The target is a helix-turn-helix domain protein from Planctopirus limnophila. Its site combines helical surface with adjoining loops, where leucines, valines and prolines lie among glutamates and small polar residues. The binder is an 86-residue minibinder.

Target sequence: MKPNELPEVFSRNLKAARQRAGMSQRKLAEITGCSFASVCRWETGRESPNLTTIVKLAEGLQVPPEALLTNFGFEMLQPISA

Starting binder: MSRRFSREEYIRLIILYFRLNAEAYASASSPEERRRARKLLLSRGDDFIELIEEVIGMEEFDDADREFLRRLEARFIRIFEEARAE

Predicted complex (target, then binder):
């Protein structure tokens, strides 16, 4: 994935994870402490949040943080212990 | 920030973020791609360092993990400073 693709990949993963959790954009904003306007913007695919916000969103959605940043081709990361 | 994520999840996230930002800038194949990657790297670099510094003291990390994270941080800083200095 190229760095300019991150907003699109993030927006798709964010929306999918939020919908799977049964949350509105307002509910997600409420539980993570993010603004409703920011959640809406992130789901447009035009920008991505900073890394600490990505961690907060992943926590609220109860998904691994890398799940918001990867497409299916990137789920197999390099082994850490290697 | 919550510490609900495991050692493994933090390491994967940190490696992924390094690849998406620093490696993408360093390996850009055209001047246009390099300019876009530079802008994104410069806007995201402080967050990468901040996350590493926040989590590097976790008890779940052993000395080898901390050494790896410090080396990756140092590489990131070198690439970030090169991008800033252009």
């Amino acid at each position: 994935m190229k760095p300019n693709e991150l907003p699109e990949v993030f927006s798709r993963n964010l929306k999918a994870a939020r919908q799977r959790a049964g949350m509105s954009q307002r509910k997600l904003a409420e539980i993570t402490g993010c603004s409703f306007a920011s959640v809406c913007r992130w789901e447009t695919g035009r920008e991505s949040p900073n890394l600490t916000t990505i961690v907060k969103l992943a926590e609220g959605l109860q998904v691994p943080p890398e799940a918001l940043l990867t497409n299916f081709g990137f789920e197999m990361l390099q082994p850490i212990s290697a | 920030m919550s510490r609900r994520f495991s050692r493994e999840e933090y390491i994967r996230l940190i490696i992924l973020y390094f690849r998406l930002n620093a490696e993408a800038y360093a390996s850009a194949s055209s001047p246009e791609e390099r300019r876009r990657a530079r802008k994104l790297l410069l806007s995201r670099g402080d967050d990468f360092i901040e996350l590493i510094e926040e989590v590097i003291g976790m008890e779940e990390f052993d000395d080898a993990d901390r050494e790896f994270l410090r080396r990756l941080e140092a590489r990131f800083i070198r690439i970030f400073e090169e991008a800033r200095a252009e």

Every structure and outcome here reflects a computer model's view of the interface, not a laboratory measurement. Each mutant is compared with the parent, the best design so far.

The first mutant changes arginine 36 to leucine and leucine 51 to isoleucine, both in the binder's second helix. The predicted interaction with the target is preserved. Leu36 packs against target Asn4, which the arginine only grazes, and Ile51 keeps its contact with target Leu51 while adding Thr52. Binder Arg12, however, loses its packing against target Glu66. The gains and loss may cancel, and the parent stands.

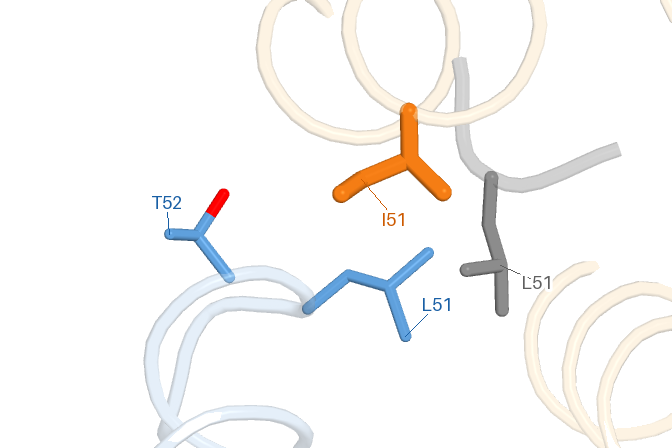
Leucine 51 to isoleucine beside target Leu51 and Thr52, with the old side chain gray, the new one orange and target residues blue. The close-ups each come from a single predicted structure, whose polar contacts are dashed; the description keeps to bonds found in a majority of the models.

Under serine 2 to asparagine and glutamate 33 to tryptophan, predicted affinity goes down. In the parent, loop residue Ser2 has no steady target contact, and Glu33 in the second helix only brushes target Lys2. The mutant cannot be placed confidently on the target, and these sparse contacts do not explain why.

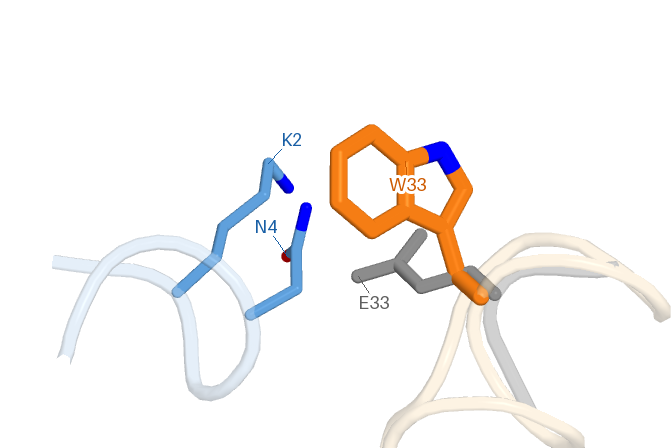
Glutamate 33 to tryptophan near target Lys2 and Asn4, with the mutant laid onto the parent's pose.

Changing glutamate 9 to histidine and leucine 13 to valine, both in the first helix, greatly enhances predicted affinity. Glu9 hardly reaches target Pro64, Pro65 and Glu66, whereas His9 packs against all three and hydrogen-bonds to Glu66. Val13 keeps target Pro65 and trades Leu51 for Glu66 and Leu69, while binder Tyr17 gains target Ile54 and Leu69. Removing a negative charge near Glu66 and shortening residue 13 may let the helix seat more closely, though the two effects cannot be separated. Both edits are carried forward.

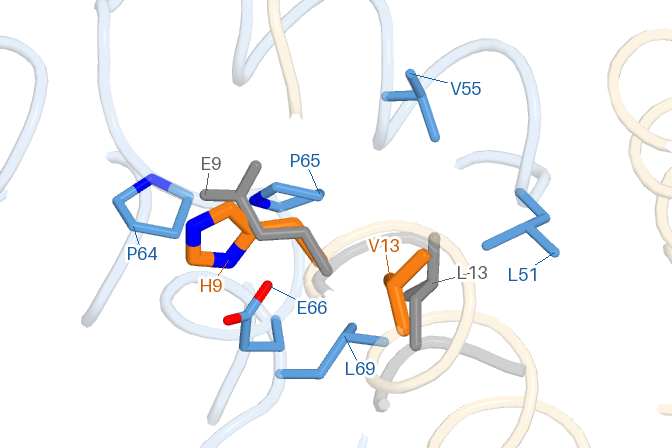
Leucine 13 to valine and glutamate 9 to histidine, with target Leu51, Val55, Pro64, Pro65, Glu66 and Leu69.

The arginine 12 to aspartate mutant is expected to lose much of its affinity. From the first helix, Arg12 forms a salt bridge with target Glu66 and packs against it and Leu77. With aspartate, no reliable pose emerges, probably because a short, like-charged side chain replaces the glutamate's partner.

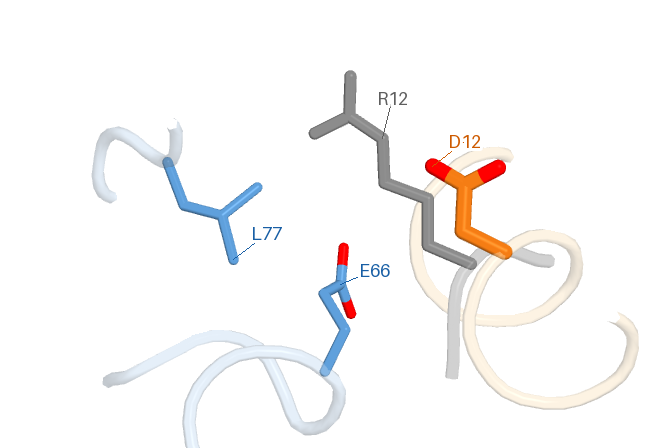
Arginine 12 to aspartate, with target Glu66 and Leu77.

In the phenylalanine 18 to methionine mutant, the modelled interaction is strengthened. Neither side chain at this first-helix position touches the target steadily, so the contacts offer no explanation. Met18 joins the parent.

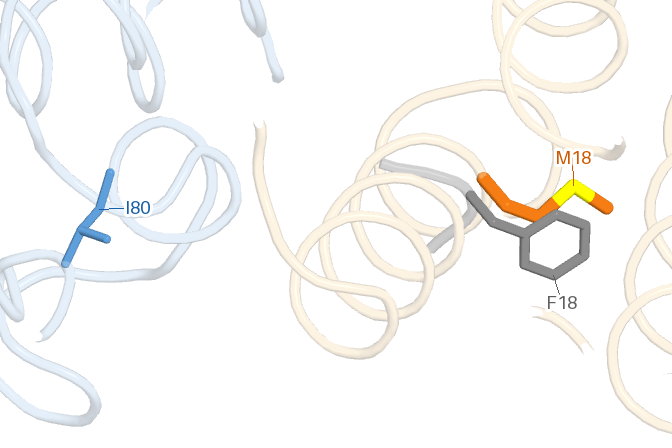
Phenylalanine 18 to methionine, with target Ile80.

With arginine 3 to lysine and glutamate 54 to leucine, computed affinity falls. Loop residue Arg3 packs against target Glu59, which lysine scarcely reaches despite its matching positive charge. In the second helix, Leu54 gives up the glutamate's faint contact with target Thr52. Either loss could contribute.

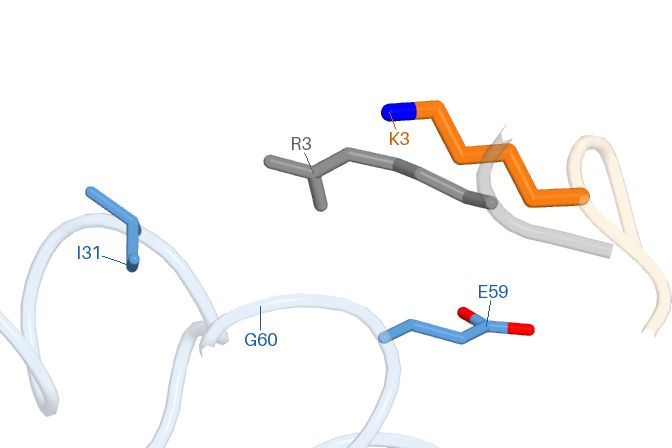
Arginine 3 to lysine, with target Ile31, Glu59 and Gly60.

The substitution of arginine 3 to glutamate sharply reduces predicted affinity. The packing against target Glu59 disappears, and Glu3 finds no steady partner. Repulsion between the carboxylates is a plausible cause. Together with the lysine mutant, this suggests that arginine's reach may matter as well as its charge.

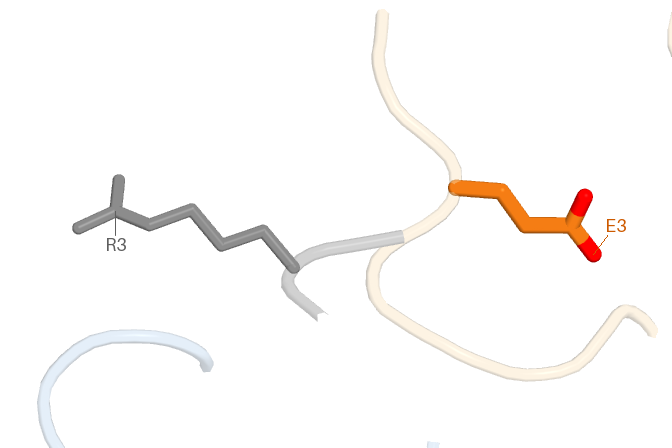
Arginine 3 to glutamate, with the old binder laid onto the new pose and no target residue close enough to draw.

A mutant combining tyrosine 17 to valine and arginine 44 to phenylalanine is predicted to lose a great deal of affinity. Tyr17, in the first helix, spans target Leu6, Leu51, Ile54 and Leu69. Arg44, in the second, hydrogen-bonds to the backbone of target Ser48 and rests against Pro49 and Asn50. The mutant has no dependable pose. Valine is probably too short to cover the hydrophobic patch, and phenylalanine's side chain cannot make the hydrogen bond, but neither edit is isolated.

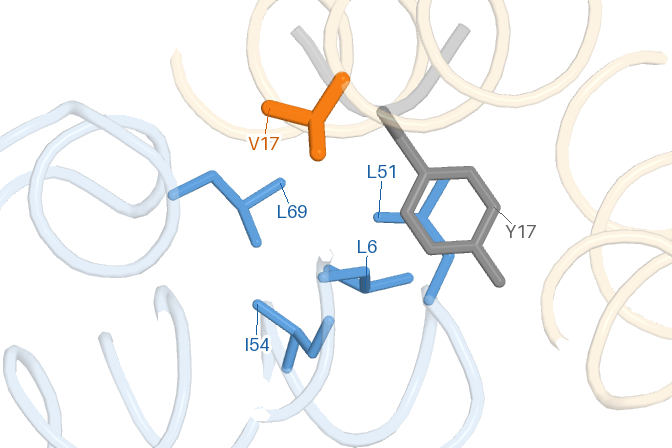
Tyrosine 17 to valine among target Leu6, Leu51, Ile54 and Leu69, with the mutant laid onto the parent's pose.

In the arginine 36 to serine mutant, the predicted interaction is weakened. Arg36 now packs against target Glu5 and forms a salt bridge with it, while the small, neutral serine only skims Asn4. The starting design lacks this bridge, which may explain why leucine is tolerated in the first mutant.

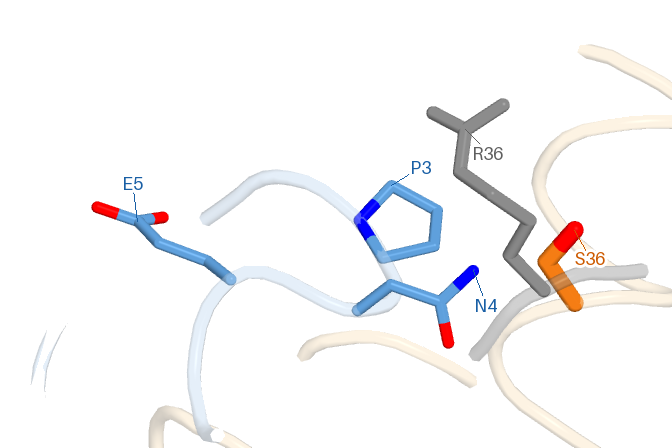
Arginine 36 to serine, with target Pro3, Asn4 and Glu5.

Under arginine 36 to glutamine and aspartate 47 to asparagine, modelled affinity declines. Gln36 also forfeits the bridge to target Glu5. In the second helix, Asn47 keeps target Asn50 but exchanges the aspartate's packing and backbone hydrogen bond at target Leu51 for a hydrogen bond to Thr52. The pose shifts: binder Leu20 and Ala24 gain target Met1 and Pro3, respectively, while Leu20 loses Val9 and binder Tyr17 loses Leu6 and Leu69. The lost bridge could be enough, leaving the asparagine's role uncertain.

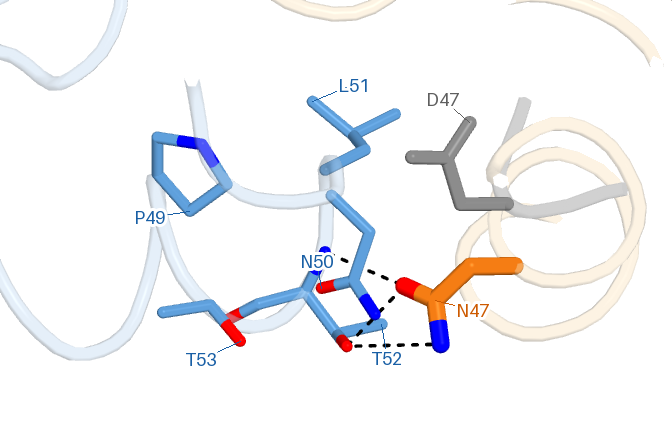
Aspartate 47 to asparagine, with target Pro49, Asn50, Leu51, Thr52 and Thr53.

Changing leucine 40 to tyrosine lowers predicted affinity. This second-helix leucine packs against target Leu6, whereas tyrosine contacts Pro7 instead. The larger, more polar ring apparently fits this hydrophobic spot less well.

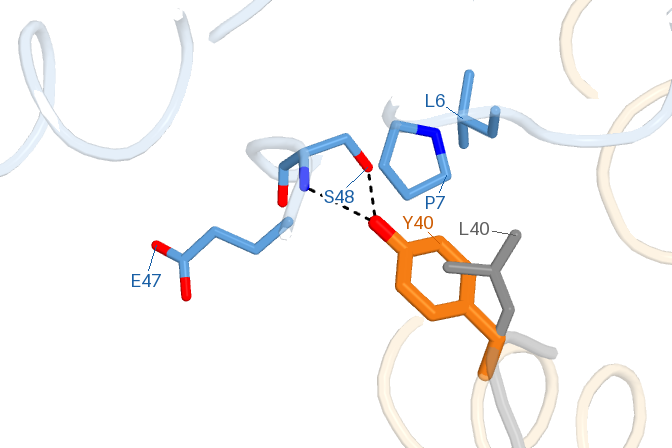
Leucine 40 to tyrosine, with target Leu6, Pro7, Glu47 and Ser48.

The valine 13 to alanine mutant is expected to lose affinity. Alanine retains target Pro65 but no longer reaches Glu66 or Leu69. Binder Phe5 gains target Val63 and Pro64, and binder Leu51 loses target Thr52. A lone methyl group seems too small for the space valine fills.

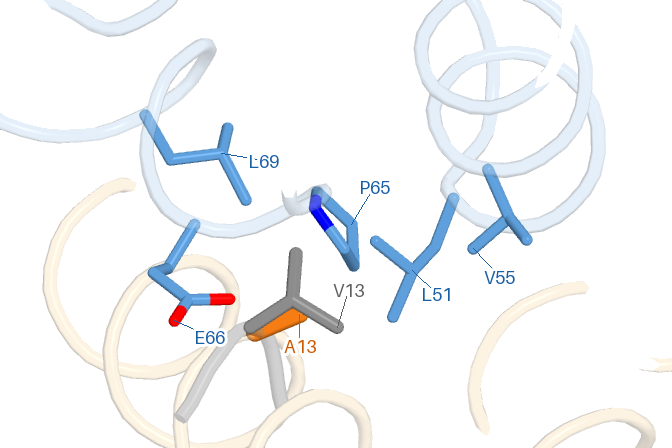
Valine 13 to alanine, with target Leu51, Val55, Pro65, Glu66 and Leu69.

In the histidine 9 to phenylalanine mutant, the computed interaction is greatly weakened. Histidine lies against target Pro64, Pro65 and Glu66, but with phenylalanine the binder's placement becomes uncertain. A ring alone appears insufficient, likely because phenylalanine cannot donate the hydrogen bond to Glu66.

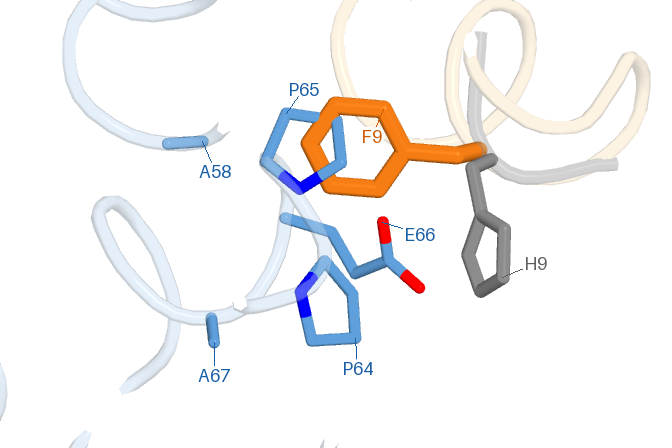
Histidine 9 to phenylalanine near target Ala58, Pro64, Pro65, Glu66 and Ala67, with the mutant laid onto the parent's pose.

Under arginine 44 to histidine, predicted affinity goes up. Histidine keeps the hydrogen bond to the target's Ser48 backbone and the packing against Pro49 and Asn50. Elsewhere, binder Val13 gains target Leu51, binder Leu40 gains Pro7, and binder Asp47 hydrogen-bonds to Thr52, which binder Leu51 ceases to touch. A more compact donor may let its neighbors settle better. His44 is carried forward.

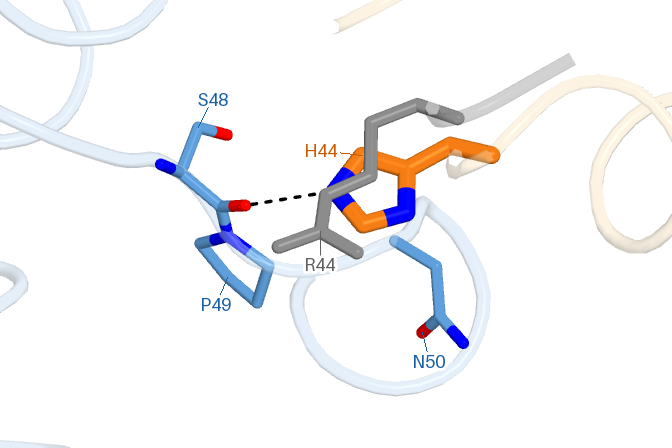
Arginine 44 to histidine, with target Ser48, Pro49 and Asn50.

The substitution of leucine 16 to tyrosine reduces modelled affinity. Both side chains pack against target Glu66 and Leu69 from the first helix, but binder Val13 loses target Leu51 and Leu69. The bulkier ring may prop the helix away from the surface.

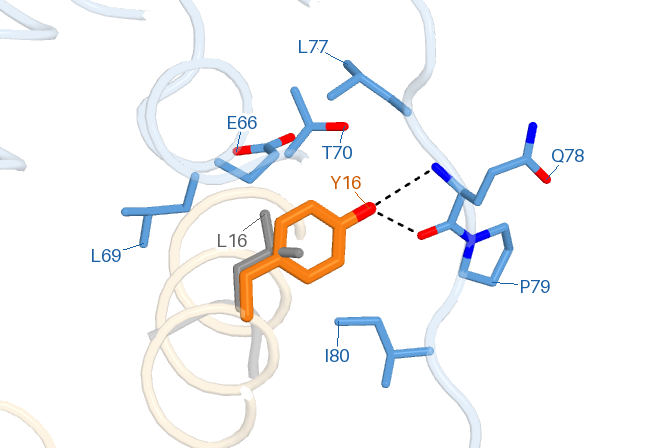
Leucine 16 to tyrosine, with target Glu66, Leu69, Thr70 and Leu77 through Ile80.

The arginine 36 to phenylalanine mutant is predicted to lose affinity heavily. The ring packs against target Pro3, Asn4 and Pro7, and binder Asp47 adds packing at Thr52, but the bridge to Glu5 is gone. Binder Val13, Tyr17 and Leu20 also lose target Leu69, Leu6 and Val9, respectively. New peripheral packing seems a poor exchange for a charge pair and central hydrophobic contacts.

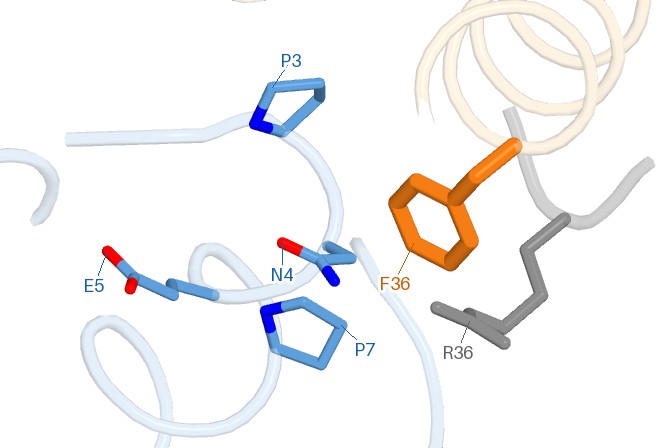
Arginine 36 to phenylalanine, with target Pro3, Asn4, Glu5 and Pro7.

The best design carries glutamate 9 to histidine, leucine 13 to valine, phenylalanine 18 to methionine and arginine 44 to histidine. It is predicted to bind far better than the start, with a confidently modelled interface.

Final binder: MSRRFSREHYIRVIILYMRLNAEAYASASSPEERRRARKLLLSHGDDFIELIEEVIGMEEFDDADREFLRRLEARFIRIFEEARAE

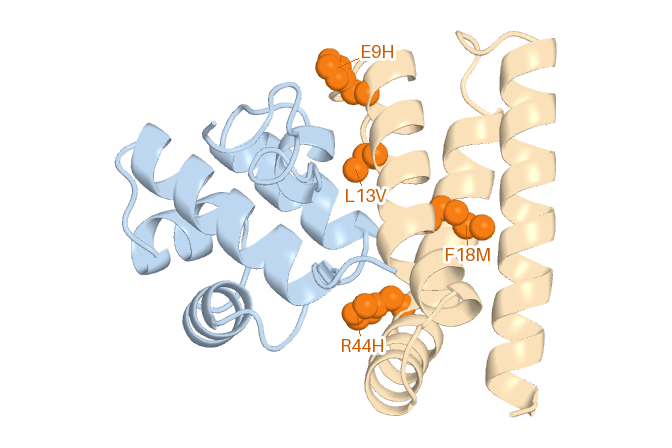
The final complex, with the target pale blue, the binder pale orange and side chains that differ from the start as orange spheres.

The predictions favor a closely fitted hydrophobic center, with binder Val13, Leu16, Tyr17, Leu20 and Leu40 covering target Leu6, Val9, Leu51, Ile54, Pro65 and Leu69. Binder Phe5 extends this surface to target Val55, and binder Phe48 and Leu51 meet target Leu51. Around the center, they favor binder arginines at 3, 12 and 36, toward target Glu59, Glu66 and Glu5. Histidines suit binder positions 9 and 44, hydrogen-bonding to target Glu66 and the Ser48 backbone, and binder Asp47 holds the backbone at target Leu51 and Thr52. Methionine is preferred at binder position 18, for reasons unclear. They disfavor acidic residues facing the target's glutamates, replacing an established salt bridge or hydrogen bond with a nonpolar ring, alanine at binder position 13, and tyrosine at 16 or 40.